# Side-chain swaps in an antibody Fv against NrdH-redoxin

The surface covered by the binder centred on the N-terminal helix of NrdH-redoxin from Bacillota, where two phenylalanines lay among lysines and polar residues. It extended onto neighbouring loops and two stretches of strand.

Target sequence: MDLKQVIFFAQKNGYETVEKLNNWNGYECYEPIMDSKKETEIGPPLLILVKGDKIRMSTPEEAFQQMDKC

Starting antibody Fv: VH: EVKLQESGPSLVKPSQTLSLTCSVTGDSIDLNSWSWIRQFPGNRLEYMGFVNFDGGTHYNPSLKSRISITRDTSKNQYYLDLNSVTTEDTAVYYCANGLLDYWGQGTTVTVSS VL: DIELTQSPATLSVTPGNSVSISCRASQSLLSKYKIQLLFWYQQKSHESPRLLIKYASELASGIPSRFSGSGSGTDFTLSINSVETEDLAVYFCQQSYTSLDTFGGGTKLEIK

All structures and outcomes here were computed rather than measured, and real binding may differ. Binder residues carry H: or L: for the heavy or light chain, target residues have no prefix, and numbering is sequential along each chain. Each step was made on, and compared with, the parent sequence, meaning the best design up to that point.

## The target helix and its flanking strands

Step 1 combined H:Gly26Ser in CDR-H1 with L:Ser96Glu in CDR-L3. The glycine backbone had hydrogen-bonded to Lys54, and the serine had rested against Phe8. With these swaps, affinity was predicted to fall sharply, and the parent sequence was kept. The variant could not be placed reliably on the target. A larger, charged side chain may have fitted poorly beside the Phe8 ring, but the two effects could not be separated.

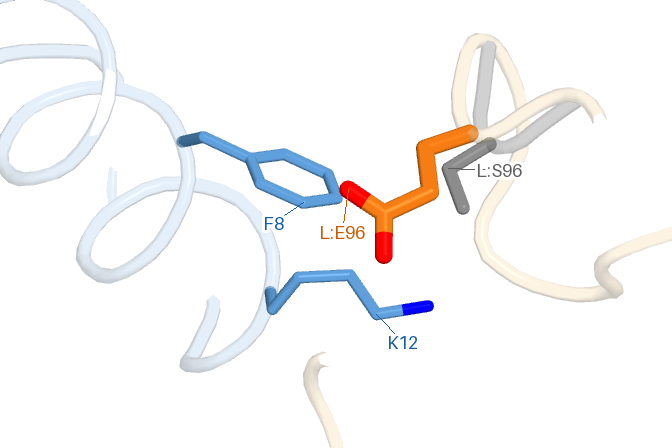
L:Ser96Glu laid onto the parent's pose, with the old side chain in gray, the new one in orange, and target Phe8 and Lys12 in blue. Throughout, dashed lines are the polar contacts of just the one model drawn; a bond that most other predictions lack is treated as absent in the text.

Step 2 made L:Tyr33Asn in CDR-L1, where the tyrosine had lain against Glu16 and Thr17 and hydrogen-bonded to Glu16. The resulting binder was a comparable hit to the parent in the prediction and was not adopted. Asparagine touched Ile7 and bonded to the Glu16 backbone, perhaps making up for the missing ring.

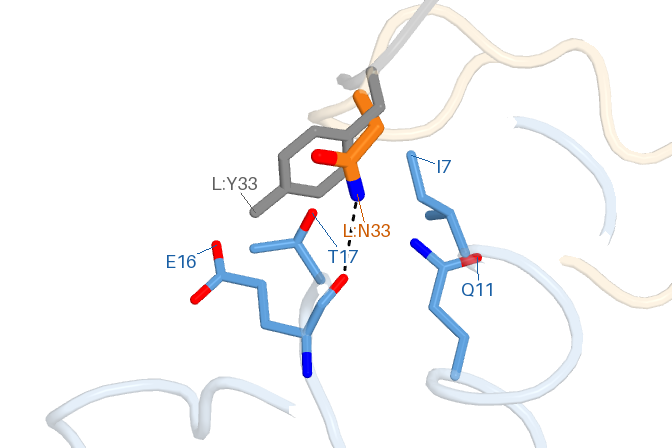
L:Tyr33Asn with target Ile7, Gln11, Glu16 and Thr17.

Step 3 made H:Leu99Thr in CDR-H3, replacing a leucine that had contacted Phe8 and Phe9. The swap was annotated as affinity-enhancing in the model and entered the parent sequence. Threonine lay against Phe8 and Lys12. Elsewhere, H:Ser33 gained hydrogen bonds to the Lys12 backbone and to Asn13, while H:Asn32 lost its bond to the Ile55 backbone. The smaller side chain may have let the heavy chain settle against the end of the helix.

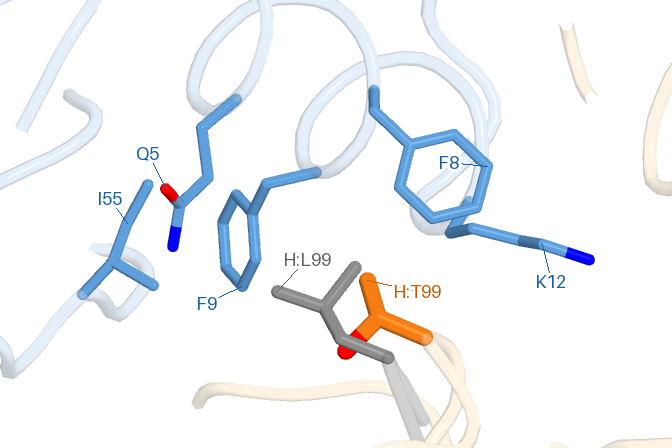
H:Leu99Thr with target Gln5, Phe8, Phe9, Lys12 and Ile55.

Step 4 paired H:Leu31Val in CDR-H1 with H:Gly98Glu in CDR-H3. The leucine had touched Arg56, Met57 and Thr59 and shared a backbone-to-backbone hydrogen bond with Met57, whereas the glycine had only grazed Lys12. With both changes, affinity was expected to drop steeply, and neither was kept. No dependable binding geometry emerged. Valine's branching near the backbone might have disturbed the Met57 bond, or glutamate might have been too confined to satisfy its charge.

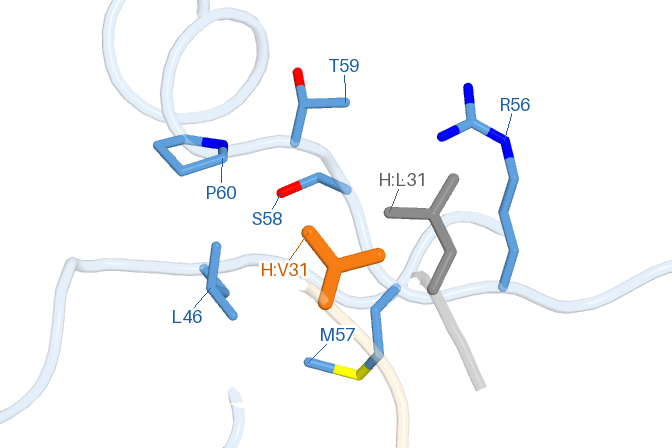
H:Leu31Val with target Leu46 and the stretch from Arg56 to Pro60.

## The Tyr15 patch and the face around Phe8

Step 5 combined H:Phe53Trp in CDR-H2 with L:Phe39Met in CDR-L1. H:Phe53 had occupied a patch formed by Asn13, Tyr15, Leu46 and Met57, and L:Phe39 had met Phe8. This binder was a weaker predicted hit than the parent and was set aside. Both new residues kept those partners, and tryptophan added a hydrogen bond to the Asn13 backbone, so the contacts did not explain the decline.

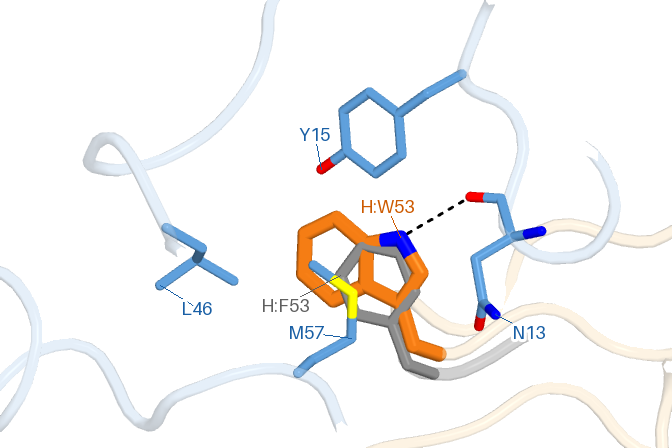
H:Phe53Trp with target Asn13, Tyr15, Leu46 and Met57.

Step 6 made L:Ile35Leu in CDR-L1, where isoleucine had sat against Lys4 and Ile7. The computed annotation was strongly affinity-reducing, and isoleucine stayed. Leucine touched Lys4 and Gln5 but no longer Ile7. The heavy chain also lost the H:Gly26 bond to Lys54, the H:Asn32 contact with Phe9 and the H:Ser33 bond to Lys12. Moving a single methyl branch had apparently shifted how the whole Fv sat.

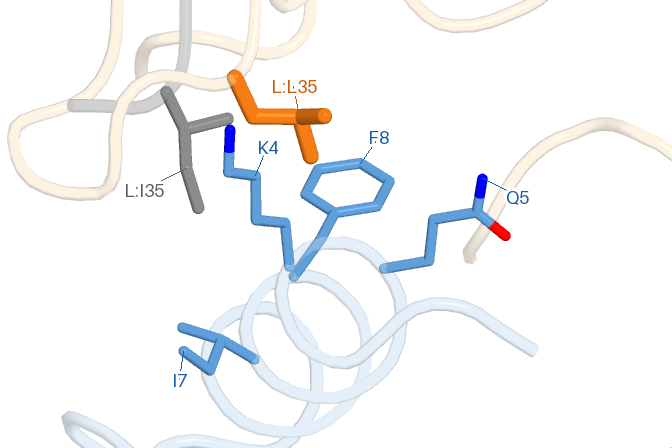
L:Ile35Leu with target Lys4, Gln5, Ile7 and Phe8.

Step 7 joined L:Phe39Leu to L:Tyr55Asp, the latter in CDR-L2. Both rings had contacted Phe8, and the tyrosine had also covered Lys4 and Gln5. With this pair, affinity was predicted to decrease, so the parent stood. Leucine made no lasting target contact. Aspartate formed a salt bridge with Lys4, and the L:Lys34 backbone bonded to that residue too, but L:Glu58 lost its own bridge to it. Exchanging salt bridges probably did little to repay the loss of two rings around Phe8.

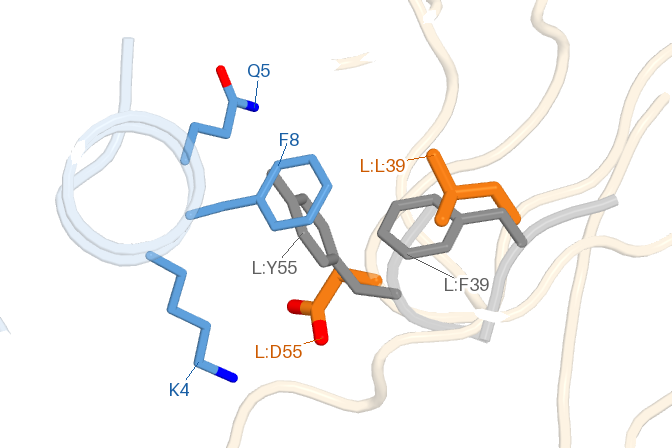
L:Tyr55Asp and L:Phe39Leu with target Lys4, Gln5 and Phe8.

Step 8 made L:Ser96Lys alone, at the serine beside Phe8. The variant was modelled as a far weaker hit and was discarded. Its position on the target was unresolved. Since glutamate here had also been part of a poor variant, limited room seemed a likelier cause than the sign of the charge.

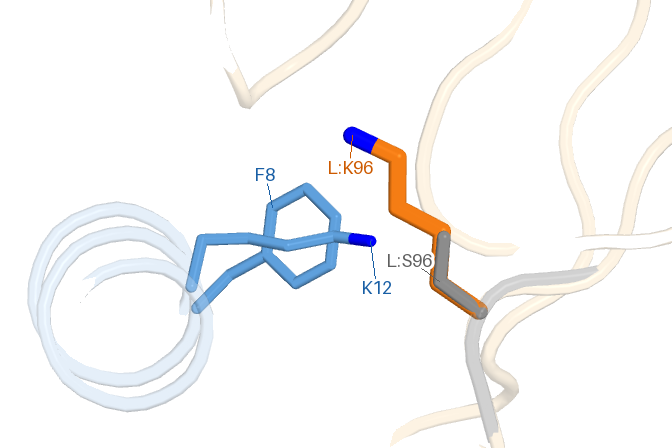
L:Ser96Lys laid onto the parent's pose, with target Phe8 and Lys12.

Step 9 made H:Phe53Arg, replacing the ring that contacted Asn13, Tyr15, Leu46 and Met57. The prediction marked it as strongly affinity-reducing, and phenylalanine was retained. No trustworthy complex was obtained. This largely nonpolar patch probably offered too little compensation for taking a charged group out of water.

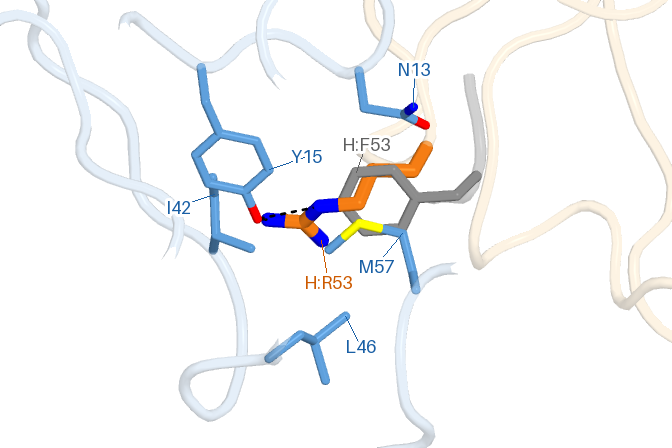
H:Phe53Arg with target Asn13, Tyr15, Ile42, Leu46 and Met57.

## The heavy-chain loops near Arg56 and Lys12

Step 10 made H:Asp27Trp in CDR-H1, where aspartate had only brushed Arg56. With tryptophan there, affinity was expected to decrease, and the swap was dropped. The indole lay against Lys54 and Arg56, so the added contact did not account for the result. Removing a negative charge near two basic residues may have cost more than the ring supplied.

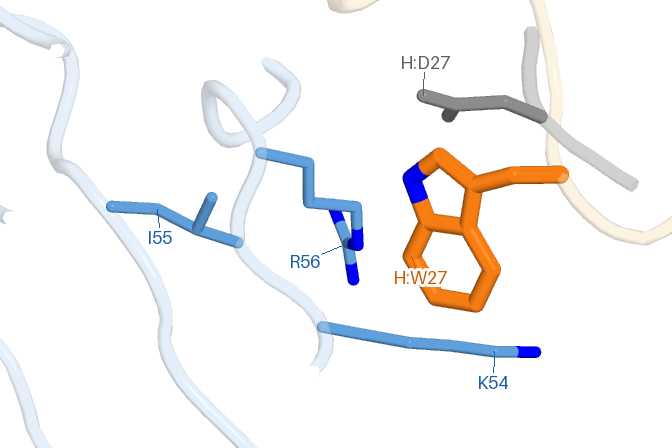
H:Asp27Trp with target Lys54, Ile55 and Arg56.

Step 11 combined H:Gly26Trp with H:Phe53Ile. The glycine backbone had bonded to Lys54, and the phenylalanine had spanned the Tyr15 patch. This binder was a much weaker predicted hit, leaving the parent unchanged. Tryptophan found no stable partner, and isoleucine reached only Met57. H:Leu31 also lost its contacts with Arg56 and Met57, including the backbone bond. Either an underfilled patch or a distorted CDR-H1 could have been responsible.

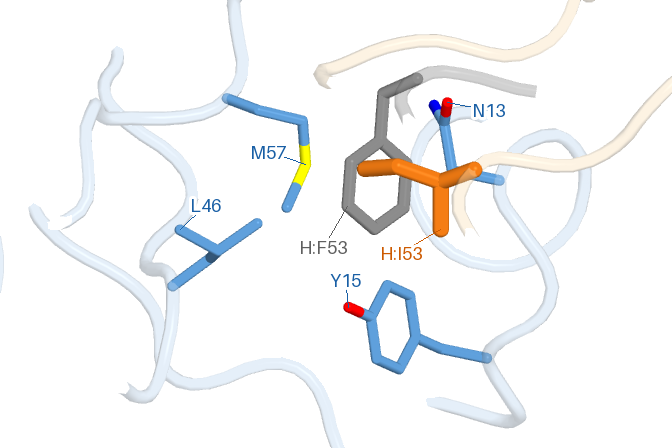
H:Phe53Ile with target Asn13, Tyr15, Leu46 and Met57.

Step 12 made H:Thr57Ala at a CDR-H2 position with no persistent target contact. Its computed annotation was affinity-neutral, and threonine remained. Alanine likewise stayed clear of the target. The H:Gly26 bond to Lys54 disappeared, suggesting that this bond contributed little.

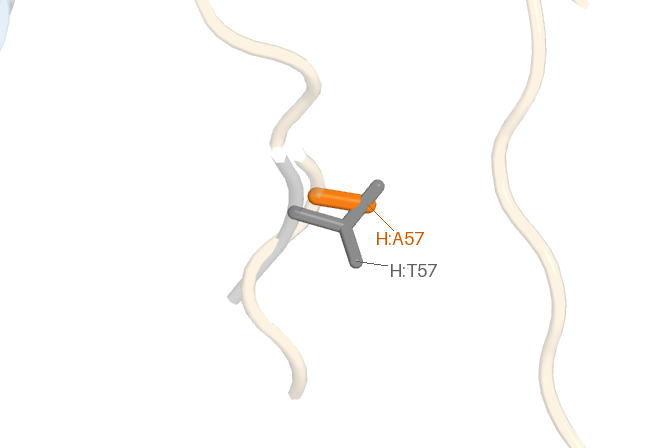
H:Thr57Ala, with no target residue near enough to be drawn.

Step 13 paired H:Asn32Gln in CDR-H1 with H:Gly98Asn. The original asparagine had touched Phe9, and the glycine had scarcely reached Lys12. With these swaps, affinity was predicted to increase, and both joined the parent sequence. H:Gln32 kept the Phe9 contact, while H:Asn98 lay against Lys12 and hydrogen-bonded to it through both backbone and side chain.

H:Ser33 exchanged its bond to the Lys12 backbone for a further one to Asn13, and H:Thr99 gained contact with Phe9. The H:Gly26 bond to Lys54 and the packing of H:Leu31 against Met57 were lost. A closer polar fit at the end of the helix was a plausible explanation, though neither swap was tested alone.

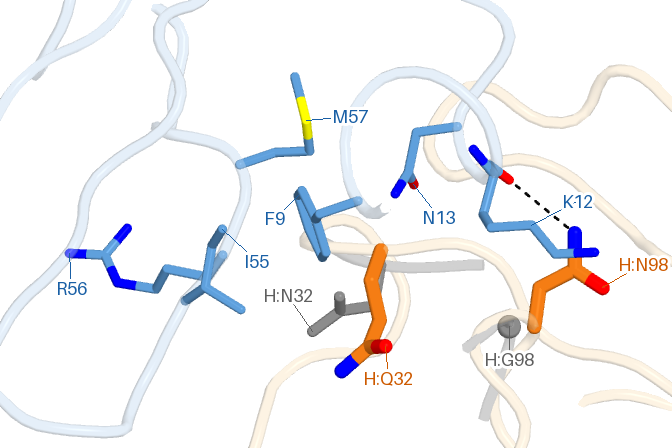
H:Asn32Gln and H:Gly98Asn with target Phe9, Lys12, Asn13, Ile55, Arg56 and Met57.

Step 14 made H:Leu31His, where leucine had rested on Arg56 and bonded backbone to backbone with Met57. The binder was a stronger predicted hit and became the parent sequence. Histidine made the same contacts, which left the gain unexplained. Its flat, polar ring may have suited the guanidinium group of Arg56 better than an aliphatic side chain did.

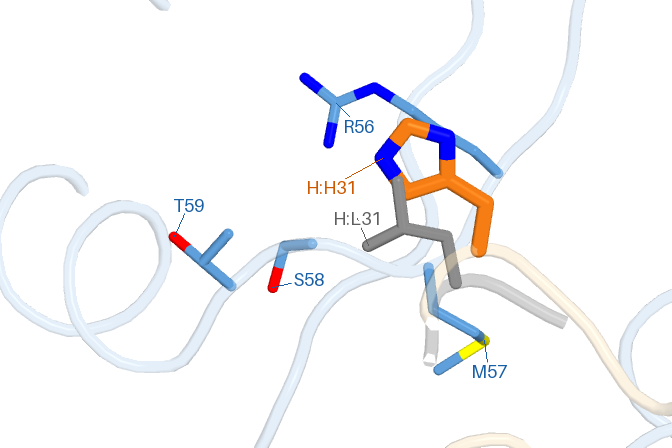
H:Leu31His with target Arg56, Met57, Ser58 and Thr59.

## The outer loops and the light-chain side of the helix

Step 15 made L:Ser57Asp in CDR-L2, at a serine with no regular target partner. The model's annotation was affinity-neutral, and the swap was not carried forward. Aspartate found no partner either, so its charge probably faced solvent.

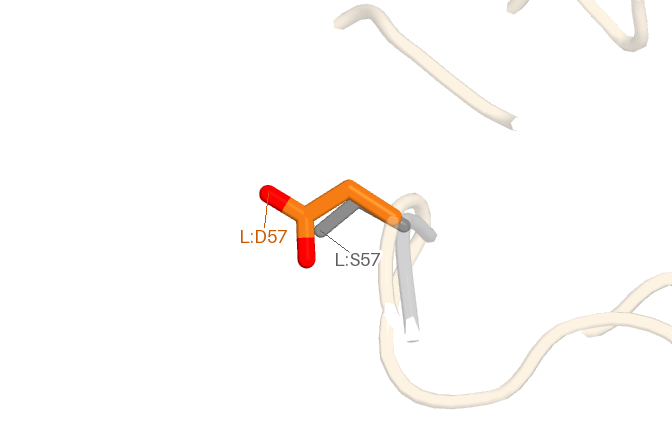
L:Ser57Asp, with no target residue within drawing distance.

Step 16 repeated H:Thr57Ala on the updated parent, whose threonine still made no sustained target contact. With alanine, affinity was again expected to stay about level, and the parent was kept. The new side chain did not engage the target, consistent with a position outside the interface.

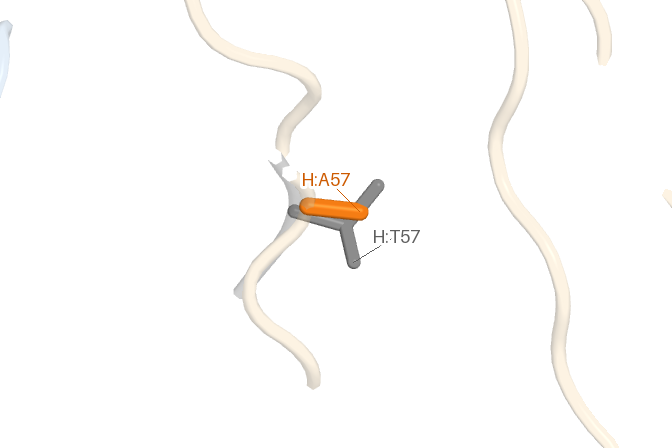
H:Thr57Ala, with no target residue close enough to appear.

Step 17 made L:Ile35Arg at the isoleucine lying on Lys4 and Ile7. This binder was a far weaker hit in the prediction and was not retained. It had no well-defined placement on the target. Arginine probably could not reproduce the compact nonpolar fit, and its charge may have been repelled by Lys4.

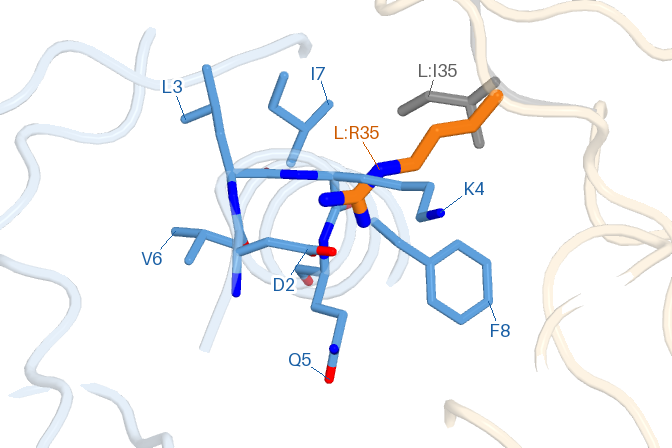
L:Ile35Arg laid onto the parent's pose, with target residues Asp2 through Phe8.

Step 18 combined L:Ile35Gly with L:Ser96His. The isoleucine had contacted Lys4 and Ile7, while the serine had touched Phe8 and by now also hydrogen-bonded to Lys12. The pair was annotated as strongly affinity-reducing in the model, and the parent stood. No reliable arrangement of the complex was found. Lost packing at one site and crowding at the other both fitted earlier results, but their shares were unknown.

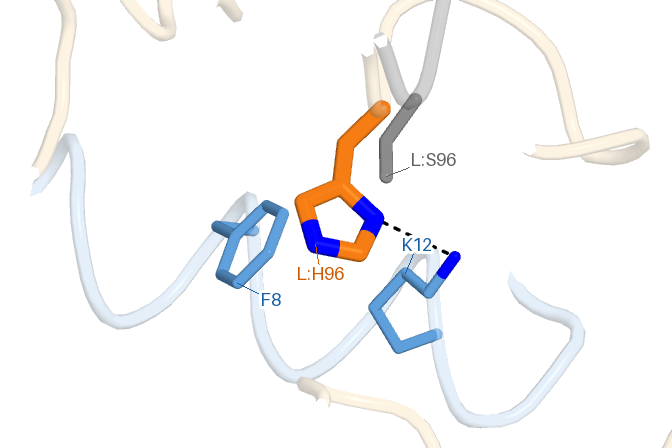
L:Ser96His with target Phe8 and Lys12.

## The whole interface

The best design overall came from step 14 and carried H:Leu31His, H:Asn32Gln, H:Gly98Asn and H:Leu99Thr. It was predicted to bind far better than the starting Fv, and its interface was modelled with confidence.

Final sequence: VH: EVKLQESGPSLVKPSQTLSLTCSVTGDSIDHQSWSWIRQFPGNRLEYMGFVNFDGGTHYNPSLKSRISITRDTSKNQYYLDLNSVTTEDTAVYYCANNTLDYWGQGTTVTVSS VL: DIELTQSPATLSVTPGNSVSISCRASQSLLSKYKIQLLFWYQQKSHESPRLLIKYASELASGIPSRFSGSGSGTDFTLSINSVETEDLAVYFCQQSYTSLDTFGGGTKLEIK

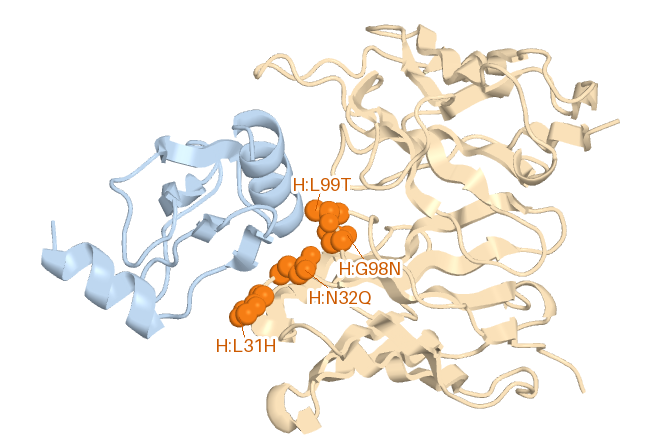
The final complex, with the target in pale blue, the binder in pale orange and the side chains that differ from the start as orange spheres.

On the light chain, the predictions favored a close fit along the target helix. Phe8 was surrounded by L:Leu37, the rings of L:Phe39 and L:Tyr55, and the small L:Ser96. L:Ile35 supplied a shape against Lys4 and Ile7 that even leucine did not match. Salt bridges bordered this core, linking L:Lys32 to Glu16, L:Glu58 to Lys4 and L:Asp101 to Lys12.

On the heavy chain, they favored H:Phe53 on the Tyr15 patch and moderately sized polar residues nearby. These were H:Thr99 against Phe8, Phe9 and Lys12, H:His31 beside Arg56 with its backbone bonded to Met57, and the jointly introduced H:Gln32 and H:Asn98 at Phe9 and Lys12.

The predictions argued against large or charged replacements for L:Ser96, arginine in place of L:Ile35 or H:Phe53, tryptophan in place of H:Asp27, and removing both aromatic rings beside Phe8. An extra contact alone was no guarantee of better predicted affinity. The favored designs preserved the light-chain core and H:Phe53 while refining the polar fit around Lys12, Asn13 and Arg56.